# Mutating an antibody Fv against an HTH iclR-type domain

The target was an HTH iclR-type domain-containing protein from Halobacteria: MRKSGSWMTIWDDRILEYIRKEDSGSPKQLAESGYVRVSKSHVSRRLRTLAEHGLLTHLGNGVYVITERGEAYLDGELDTGEAGSDASLEADSGNGDGNEG

The starting Fv, with heavy (H:) and light (L:) chains each numbered sequentially: VH: EVQLVQSGAEVKKPGASVKVSCKASGYTSTKQRVHWVRQAPGQGLEWIGGILPLFGYAKYRQKFQGRVTMTADTSTSTVYMELSSLRSEDTAVYYCARFPGLSLDKNKGGLEDVWGQGTLVTVSS VL: DVQVTQSPSSLSASVGDRVTITCRSSQSLAFTSGIDSLSWYLHKPGKAPQLLIYEASNRASGVPDRFSGSGSGTDFTLTISSLQPEDFATYYCMQDKYTWRTFGQGTKVEIK

Structure prediction before any mutation:
């Protein structure tokens, strides 16, 4: 069961799931996908907020990828509402899934 | 029509490195991940990792972390996988592939995956 | 980490037989929308793997009607309703819910 902090909104899970499955995501891609049903500007704001909380990494040109912390959140292994949750789990070891750019 | 064409078979000694190429033809997107999968003789399919060619952003299965490097040259539509410190159990056919995306994604062209023809790497003393 | 286990590891069958292969995941493969991110592949020696089923139950383009997929969550089944000579091969399920992919260990379908 996922443990969502109060800063998260109802579409964040679908955004993260999309990006995990599609390997990357952008505001246009997500808004036009039909998997999330909110505007491009709303998606853009959520992508930035998710990245600020360490669940995504922005690669440039509006393209985002999921971090180890984002994957841990989706798996119910990270509580995004707890103090220190943004620093300790999987995000420090992105090499576990071969993350390099 | 998208095709992935891989470099030819290689014979290597233990401790060496191998670099396999995978060139795409008929495609224009460098934003989709190219994956690498191998099959050793008598064994199943094993995912190695994947790279987003446009950004050079790669992810590897933990088992291969430290021995595998994936790179891309977007000007030639080619990705590479290099595996170092080769051992006899690394003898396998290596495939590059693209996997299908979500069927609900309105932005998707075809839902088919695409595989390269495979590259046999033999590690023997 | 997600484990994906196939059953059986091998089977012997005759042309015309109904064949059932199962795939079990250690974690749910369902997205929030209900889509199950599991694929089935056919693999013959000397050939690249061929996609048969995506998202648990959808046949890939050009795949004959005798192939069907079912299941959800953690338990999935590939069924071949009437085995043909070209269907003797090794079959793999693959989870692609996560950034990493996991293949089952394979099911070899052999001539009886």
């Amino acid at each position: 069961m996922r443990k969502s902090g109060s800063w998260m909104t109802i579409w964040d899970d679908r955004i993260l799931e999309y990006i995990r499955k599609e390997d990357s995501g952008s505001p246009k891609q997500l808004a036009e996908s039909g998997y999330v049903r909110v505007s491009k500007s709303h998606v853009s704001r959520r992508l930035r907020t998710l990245a600020e909380h360490g669940l995504l990494t922005h690669l440039g040109n509006g393209v985002y990828v999921i971090t180890e912390r984002g994957e841990a959140y989706l798996d119910g292994e990270l509580d995004t509402g707890e103090a220190g949750s943004d620093a300790s789990l999987e995000a420090d070891s992105g090499n576990g899934d071969g993350n390099e750019g | 029509e998208v095709q992935l064409v891989q470099s030819g078979a290689e014979v290597k000694k233990p401790g060496a490195s191998v670099k396999v190429s995978c060139k795409a033809s008929g495609y224009t997107s460098t934003k989709q991940r190219v994956h690498w999968v191998r099959q050793a003789p008598g064994q199943g399919l094993e995912w190695i990792g994947g790279i987003l060619p446009l950004f050079g952003y790669a992810k590897y299965r933990q088992k291969f972390q430290g021995r595998v490097t994936m790179t891309a040259d977007t000007s030639t539509s080619t990705v590479y996988m290099e595996l170092s410190s080769l051992r006899s159990e690394d003898t396998a056919v290596y495939y590059c592939a693209r996997f299908p995306g979500l069927s609900l994604d309105k932005n998707k062209g075809g839902l088919e995956d695409v595989w390269g023809q495979g590259t046999l790497v033999t590690v023997s003393s | 980490d997600v484990q994906v286990t196939q059953s059986p590891s091998s089977l012997s069958a005759s042309v015309g037989d109904r064949v059932t292969i199962t795939c079990r995941s250690s974690q749910s493969l369902a997205f929030t929308s209900g889509i199950d991110s599991l694929s089935w592949y056919l693999h013959k020696p000397g050939k690249a793997p061929q996609l048969l089923i995506y998202e648990a139950s959808n046949r890939a383009s050009g795949v004959p009607d005798r192939f069907s997929g079912s299941g959800s969550g953690t338990d999935f089944t590939l069924t071949i309703s009437s085995l043909q000579p070209e269907d003797f091969a090794t079959y793999y399920c693959m989870q692609d819910k996560y950034t990493w992919r996991t293949f089952g260990q394979g099911t070899k379908v052999e001539i009886k």

All structures and changes in binding came from computation, not experiment.

## L:F31L

L:Phe31, in CDR-L1, lay against target Glu17, Lys21 and Tyr35. Leucine brought a predicted gain, and this mutant became the parent. L:Leu31 kept only Tyr35, but H:Leu104 reached target Gly34 and Tyr35, and L:Thr99 formed a backbone hydrogen bond with target Arg20. The smaller side chain may have let neighboring loops settle closer.

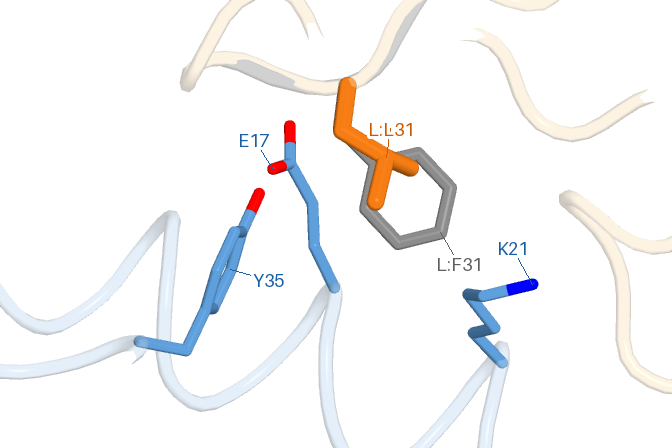
L:F31L, with the old side chain gray, the new one orange, and target Glu17, Lys21 and Tyr35 blue. In every panel, a dashed line is a polar contact in that particular model; the text goes by what most predictions agree on, which may be fewer bonds.

## H:R33K/H:K106P/H:G109D

H:Arg33 formed a salt bridge with target Asp23, H:Lys106 grazed target Glu32 and Ser33, and H:Gly109 had no lasting contact. Computed binding held level, so the parent stayed. Lysine preserved the bridge, proline sat closer to the same partners, and aspartate remained unengaged.

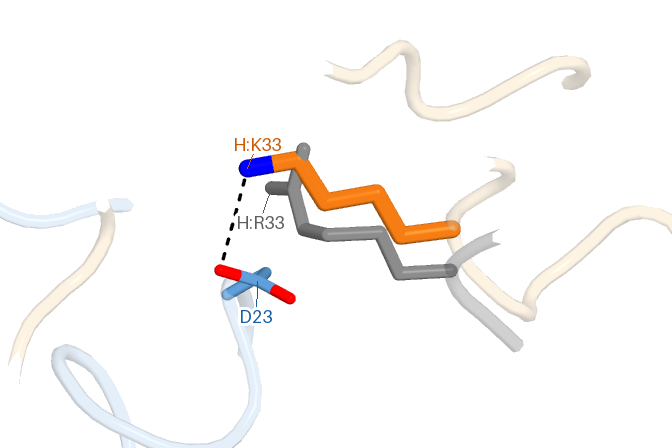
H:R33K beside target Asp23.

## H:L104Q/L:T99D/L:R101Y

H:Leu104 touched target Gly34 and Tyr35, L:Thr99 hydrogen-bonded to target Arg20, and L:Arg101 held target Asp23 and the Lys21 backbone. The predicted loss was large. The mutant could not be placed reliably, though removing the positive charge facing Asp23 is a plausible cause.

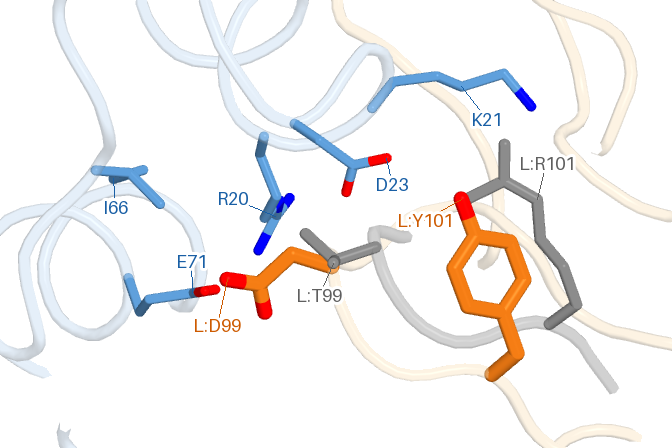
L:T99D/L:R101Y with target Arg20, Lys21 and Asp23.

## H:R33E/H:F55V

H:Arg33 paired with target Asp23, while H:Phe55 covered target Leu59, Gly60 and Val63. Computed binding went down sharply, leaving no trustworthy arrangement. Glutamate may have repelled Asp23, and valine may have been too short for the hydrophobic patch.

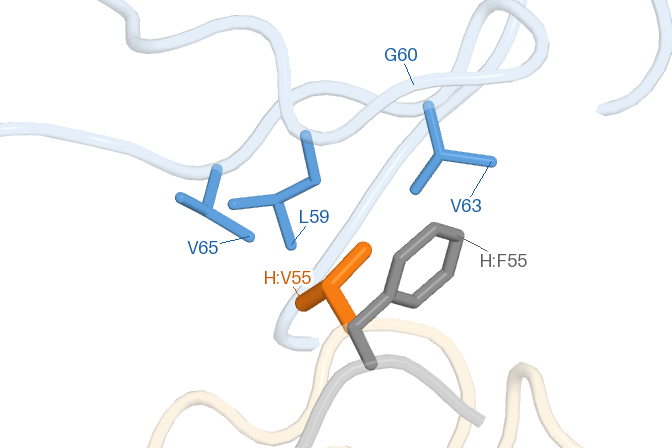
H:F55V laid onto the parent's pose, near target Leu59, Gly60, Val63 and Val65.

## H:L104Y/L:T32Y

H:Leu104 rested on target Gly34 and Tyr35, and L:Thr32 hydrogen-bonded to target Glu17. The tyrosines were predicted to be very harmful. No dependable complex emerged, so crowding by the larger rings is only a guess.

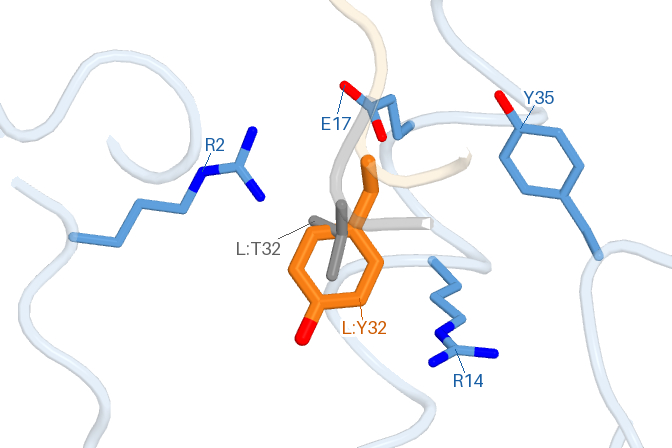
L:T32Y among target Arg2, Arg14, Glu17 and Tyr35.

## H:Y57D/L:S33L

H:Tyr57 covered target Leu59 and Val65, and L:Ser33 touched target Tyr35. This pair was predicted to diminish binding. L:Leu33 added target Arg14, but H:Asp57 only skimmed its partners, and H:Lys59 lost its salt bridge to target Glu71. A short, charged side chain probably suited the hydrophobic surface poorly.

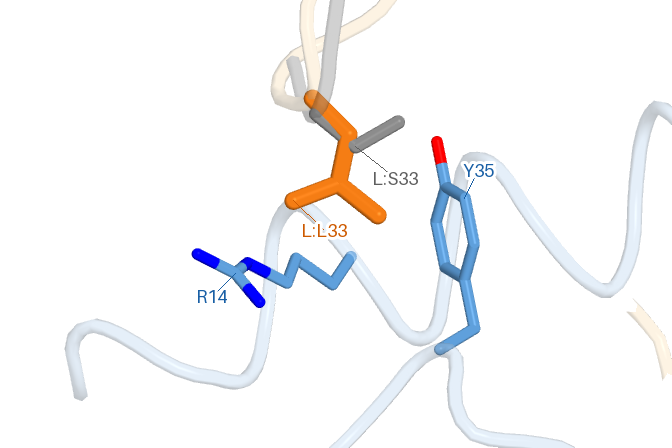
L:S33L with target Arg14 and Tyr35.

## H:H35S/H:L102H/L:K97D

H:His35 brushed target Asp23, H:Leu102 nestled among target Tyr18, Lys21 and Tyr35, and L:Lys97 sat near the like-charged target Arg20. The result was a predicted loss. The Fv shifted, H:Ser35 made no steady contact, and H:His102 lost Tyr18 while hydrogen-bonding to Tyr35. Poorer packing may have outweighed relief from repulsion at L:Asp97.

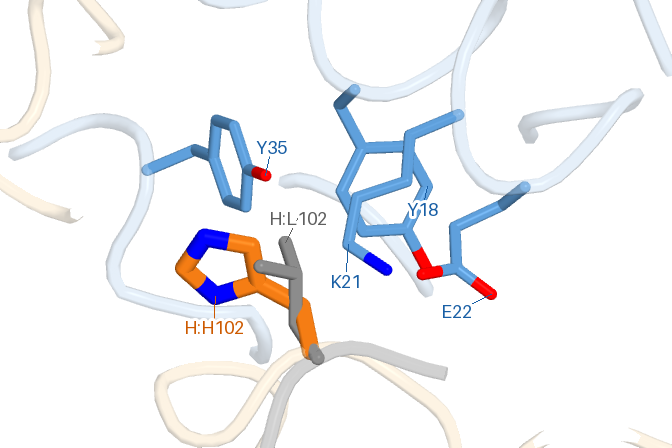
H:L102H amid target Tyr18, Lys21, Glu22 and Tyr35.

## H:K31V/L:K97Y

H:Lys31 scarcely reached target Ser24, and L:Lys97 still faced target Arg20. Computed binding went up, making this the new parent. The Fv moved: H:Val31 met target Asp23 and Val65, the L:Tyr97 backbone bonded to Arg20, and H:Arg33 swapped Asp23 for target Glu71. Removing a repulsive charge may have helped, but neither mutation was tested alone.

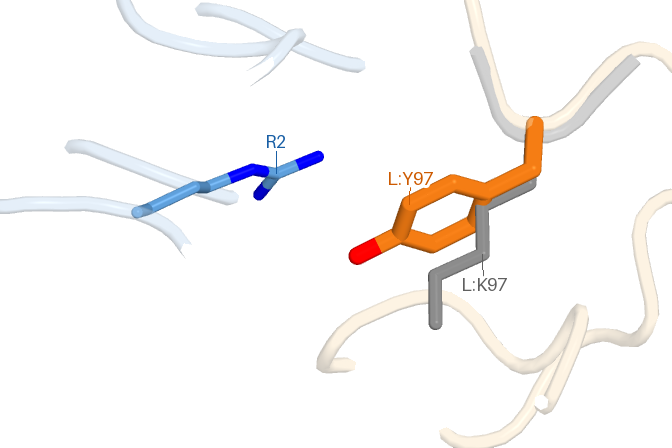
L:K97Y near target Arg2, with the old binder laid onto the new pose.

## H:R33S/H:L104G/L:T99S

H:Arg33 now bridged to target Glu71, H:Leu104 touched target Tyr35, and L:Thr99 bonded to target Arg20 and Asp75. Shrinking all three was predicted to boost binding, and the mutant was carried forward. In another shift, H:Ser33 and H:His35 hydrogen-bonded to target Asp23, and L:Ser99 to Glu71, while H:Gly104 hardly met the target. Smaller residues perhaps allowed a closer fit around Asp23.

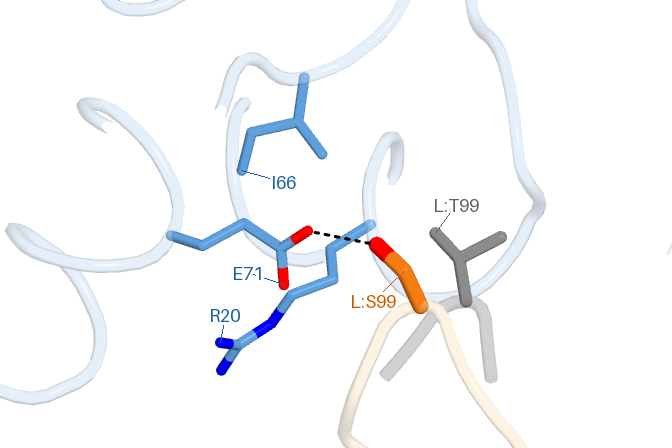
L:T99S near target Arg20, Ile66 and Glu71, with the old binder laid onto the new pose.

## H:K106P/L:W100P

H:Lys106 and L:Trp100 made only glancing contact with target Glu32 and Glu71, respectively. The prolines gave a predicted gain and were kept. H:Pro106 leaned on Glu32, while L:Pro100 had no steady partner. Elsewhere, L:Ser37 engaged target Lys21 and L:Tyr97 reached target Glu17. Proline may have stiffened the loops favorably, although H:K106P had also appeared in a neutral mutant.

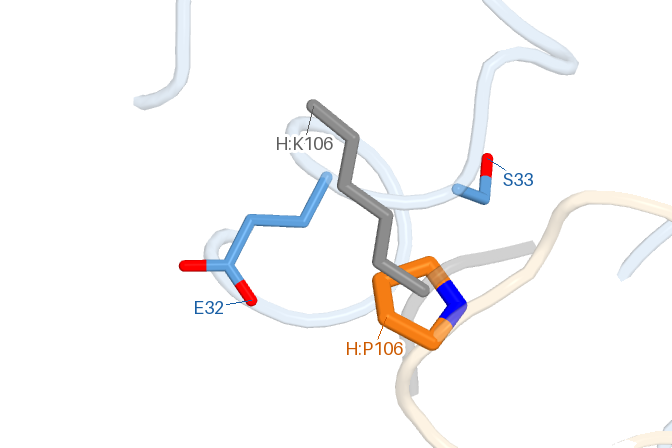
H:K106P beside target Glu32 and Ser33.

## H:D105H/L:P100K

H:Asp105 hydrogen-bonded to target Tyr18 and touched target Ser33, close to the like-charged target Glu22; L:Pro100 was unengaged. These mutations were expected to hurt. H:His105 lost Tyr18 and H:Asn107 let go of target Gln29, although L:Lys100 reached target Glu100. The aspartate's hydrogen bond, the proline's rigidity or both may have mattered.

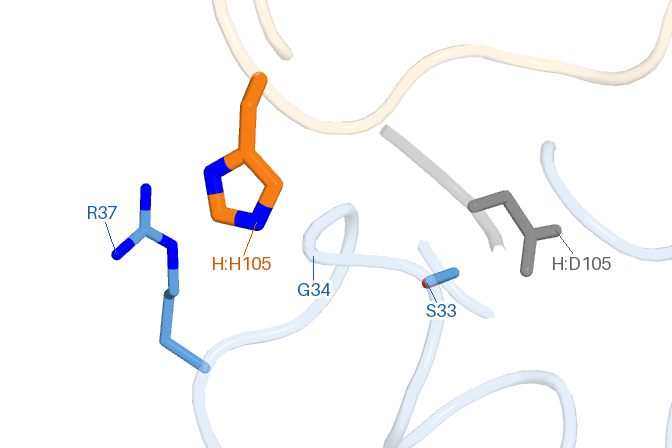
H:D105H near target Ser33, Gly34 and Arg37, with the old binder laid onto the new pose.

## L:S37A/L:R101K

L:Ser37 hydrogen-bonded to target Lys21, while L:Arg101 held that residue's backbone and target Asp23. The pair was predicted to be harmless but was not adopted. The hydrogen bonds vanished, yet L:Lys101 kept the salt bridge, and new Lys21 contacts from H:Pro100 and L:Asp96 probably compensated.

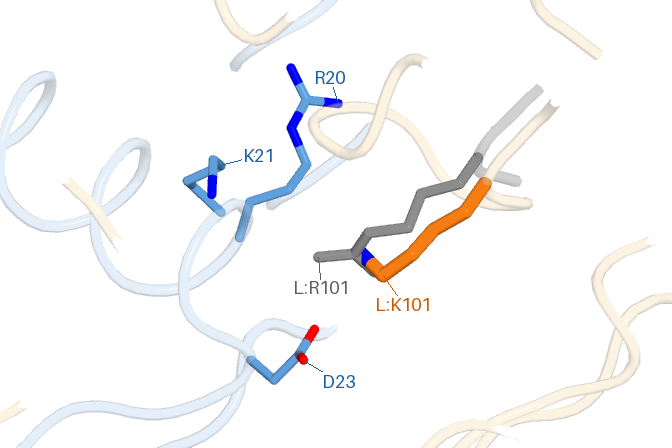
L:R101K with target Arg20, Lys21 and Asp23.

## L:D96Q/L:Y98L

L:Asp96 formed a salt bridge with target Lys21, and L:Tyr98 spanned target Arg20 and Asp75. Computed binding went down. Glutamine hydrogen-bonded to Lys21 without balancing its charge, and leucine no longer reached Asp75; either could explain the loss.

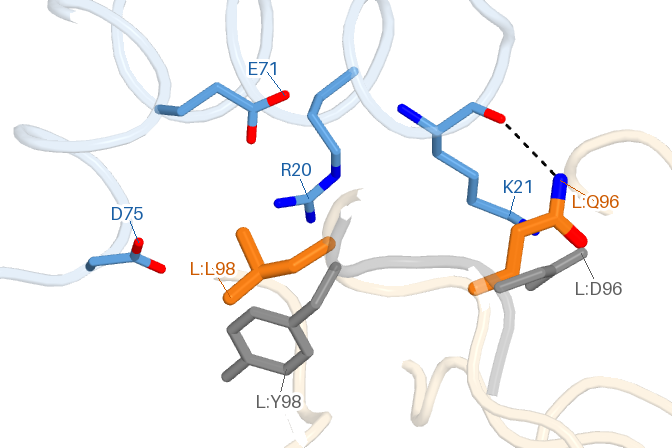
L:D96Q/L:Y98L with target Arg20, Lys21, Glu71 and Asp75.

## H:Y57Q/H:D105I/L:Y98R

H:Tyr57 lay on target Leu59 and Val65, H:Asp105 bonded to target Tyr18, and L:Tyr98 touched target Arg20 and Asp75. A predicted loss followed. In a shifted pose, L:Arg98 bridged to target Glu71 and Asp75 but sat near the positive Arg20. Looser packing at H:Gln57 and the missing Tyr18 bond may have cost more than the bridges returned.

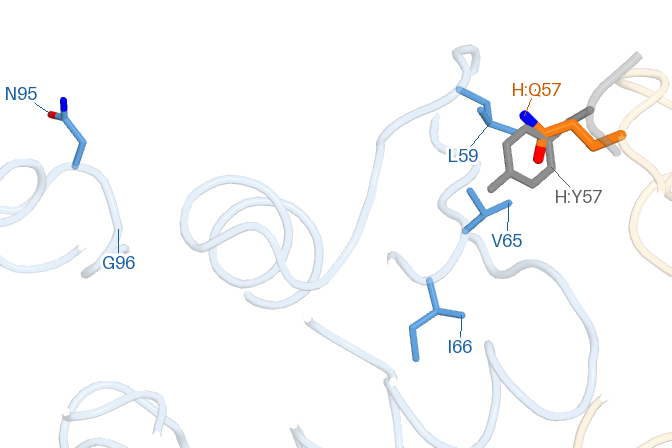
H:Y57Q near target Leu59, Val65 and Ile66.

## H:L102F

H:Leu102 contacted target Tyr18, Lys21 and Tyr35, with its backbone bonded to target Glu22. Phenylalanine left computed binding about the same, and the parent was retained. The ring kept those partners and traded the Glu22 bond for packing, suggesting room for either hydrophobic residue.

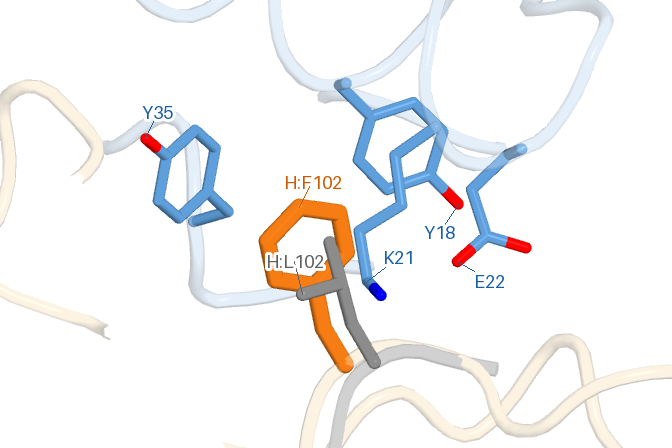
H:L102F amid target Tyr18, Lys21, Glu22 and Tyr35.

## H:S33N

H:Ser33 hydrogen-bonded to target Asp23. Asparagine was predicted to be harmless, though serine stayed. The bond persisted, so either small polar donor apparently served.

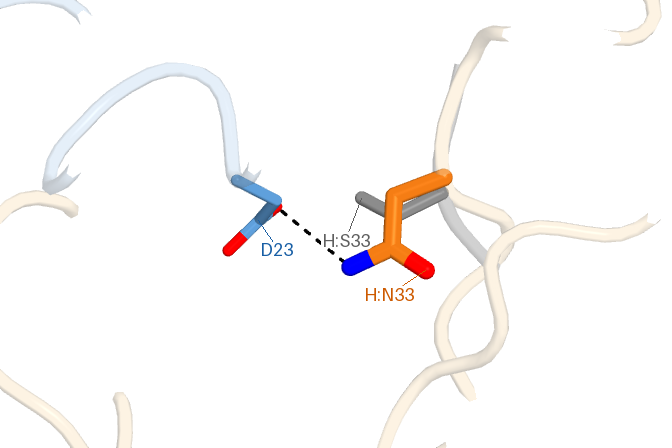
H:S33N beside target Asp23.

## H:Y57H

H:Tyr57 rested against target Leu59 and Val65. Histidine was expected neither to help nor to hurt, and was not kept. It covered the same residues, unlike aspartate or glutamine, suggesting that a flat ring mattered more than the hydroxyl.

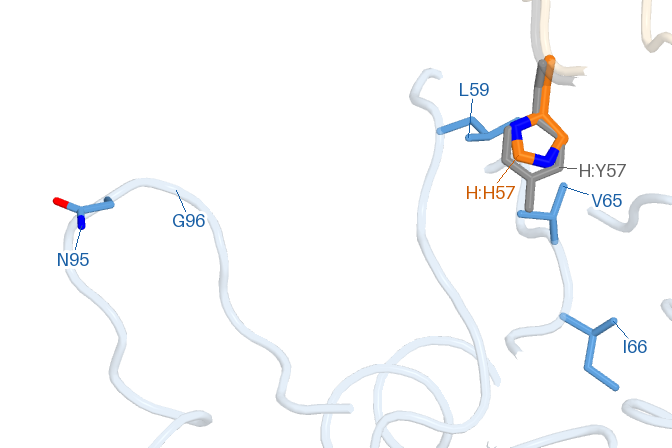
H:Y57H near target Leu59, Val65 and Ile66.

## The final design

The best design combined H:K31V/H:R33S/H:L104G/H:K106P with L:F31L/L:K97Y/L:T99S/L:W100P. It showed a large predicted gain over the start and a confidently modelled interface.

Its sequence: VH: EVQLVQSGAEVKKPGASVKVSCKASGYTSTVQSVHWVRQAPGQGLEWIGGILPLFGYAKYRQKFQGRVTMTADTSTSTVYMELSSLRSEDTAVYYCARFPGLSGDPNKGGLEDVWGQGTLVTVSS VL: DVQVTQSPSSLSASVGDRVTITCRSSQSLALTSGIDSLSWYLHKPGKAPQLLIYEASNRASGVPDRFSGSGSGTDFTLTISSLQPEDFATYYCMQDYYSPRTFGQGTKVEIK

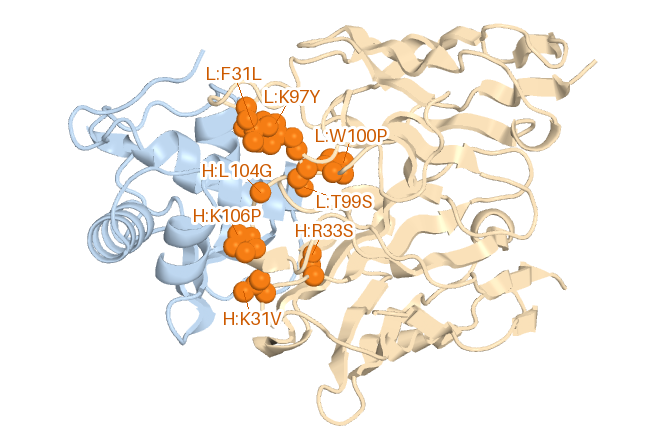
The final complex, with the target pale blue, the binder pale orange and mutated side chains as orange spheres.

## What this target wants

The predictions favored matching the target's charged residues: L:Asp96 opposite Lys21, H:Lys108 opposite Glu22, H:Lys59 opposite Glu71, and arginine or lysine at L:101 opposite Asp23. Serine or asparagine at H:33 also suited target Asp23, while L:Thr32 and H:Asp105 hydrogen-bonded to target Glu17 and Tyr18, respectively.

They also favored rings at H:55 and H:57 over the target's hydrophobic strands, leucine or phenylalanine at H:102, and tyrosines at L:97 and L:98 around target Arg20. Leucine in place of phenylalanine at L:31 was the only predicted gain traced to a single mutation.

With the caution that every predicted loss involved several mutations, the results argued against acids at H:33 or H:57, tyrosines at L:32 and H:104 together, and giving up the charges at L:96, L:101 or H:105.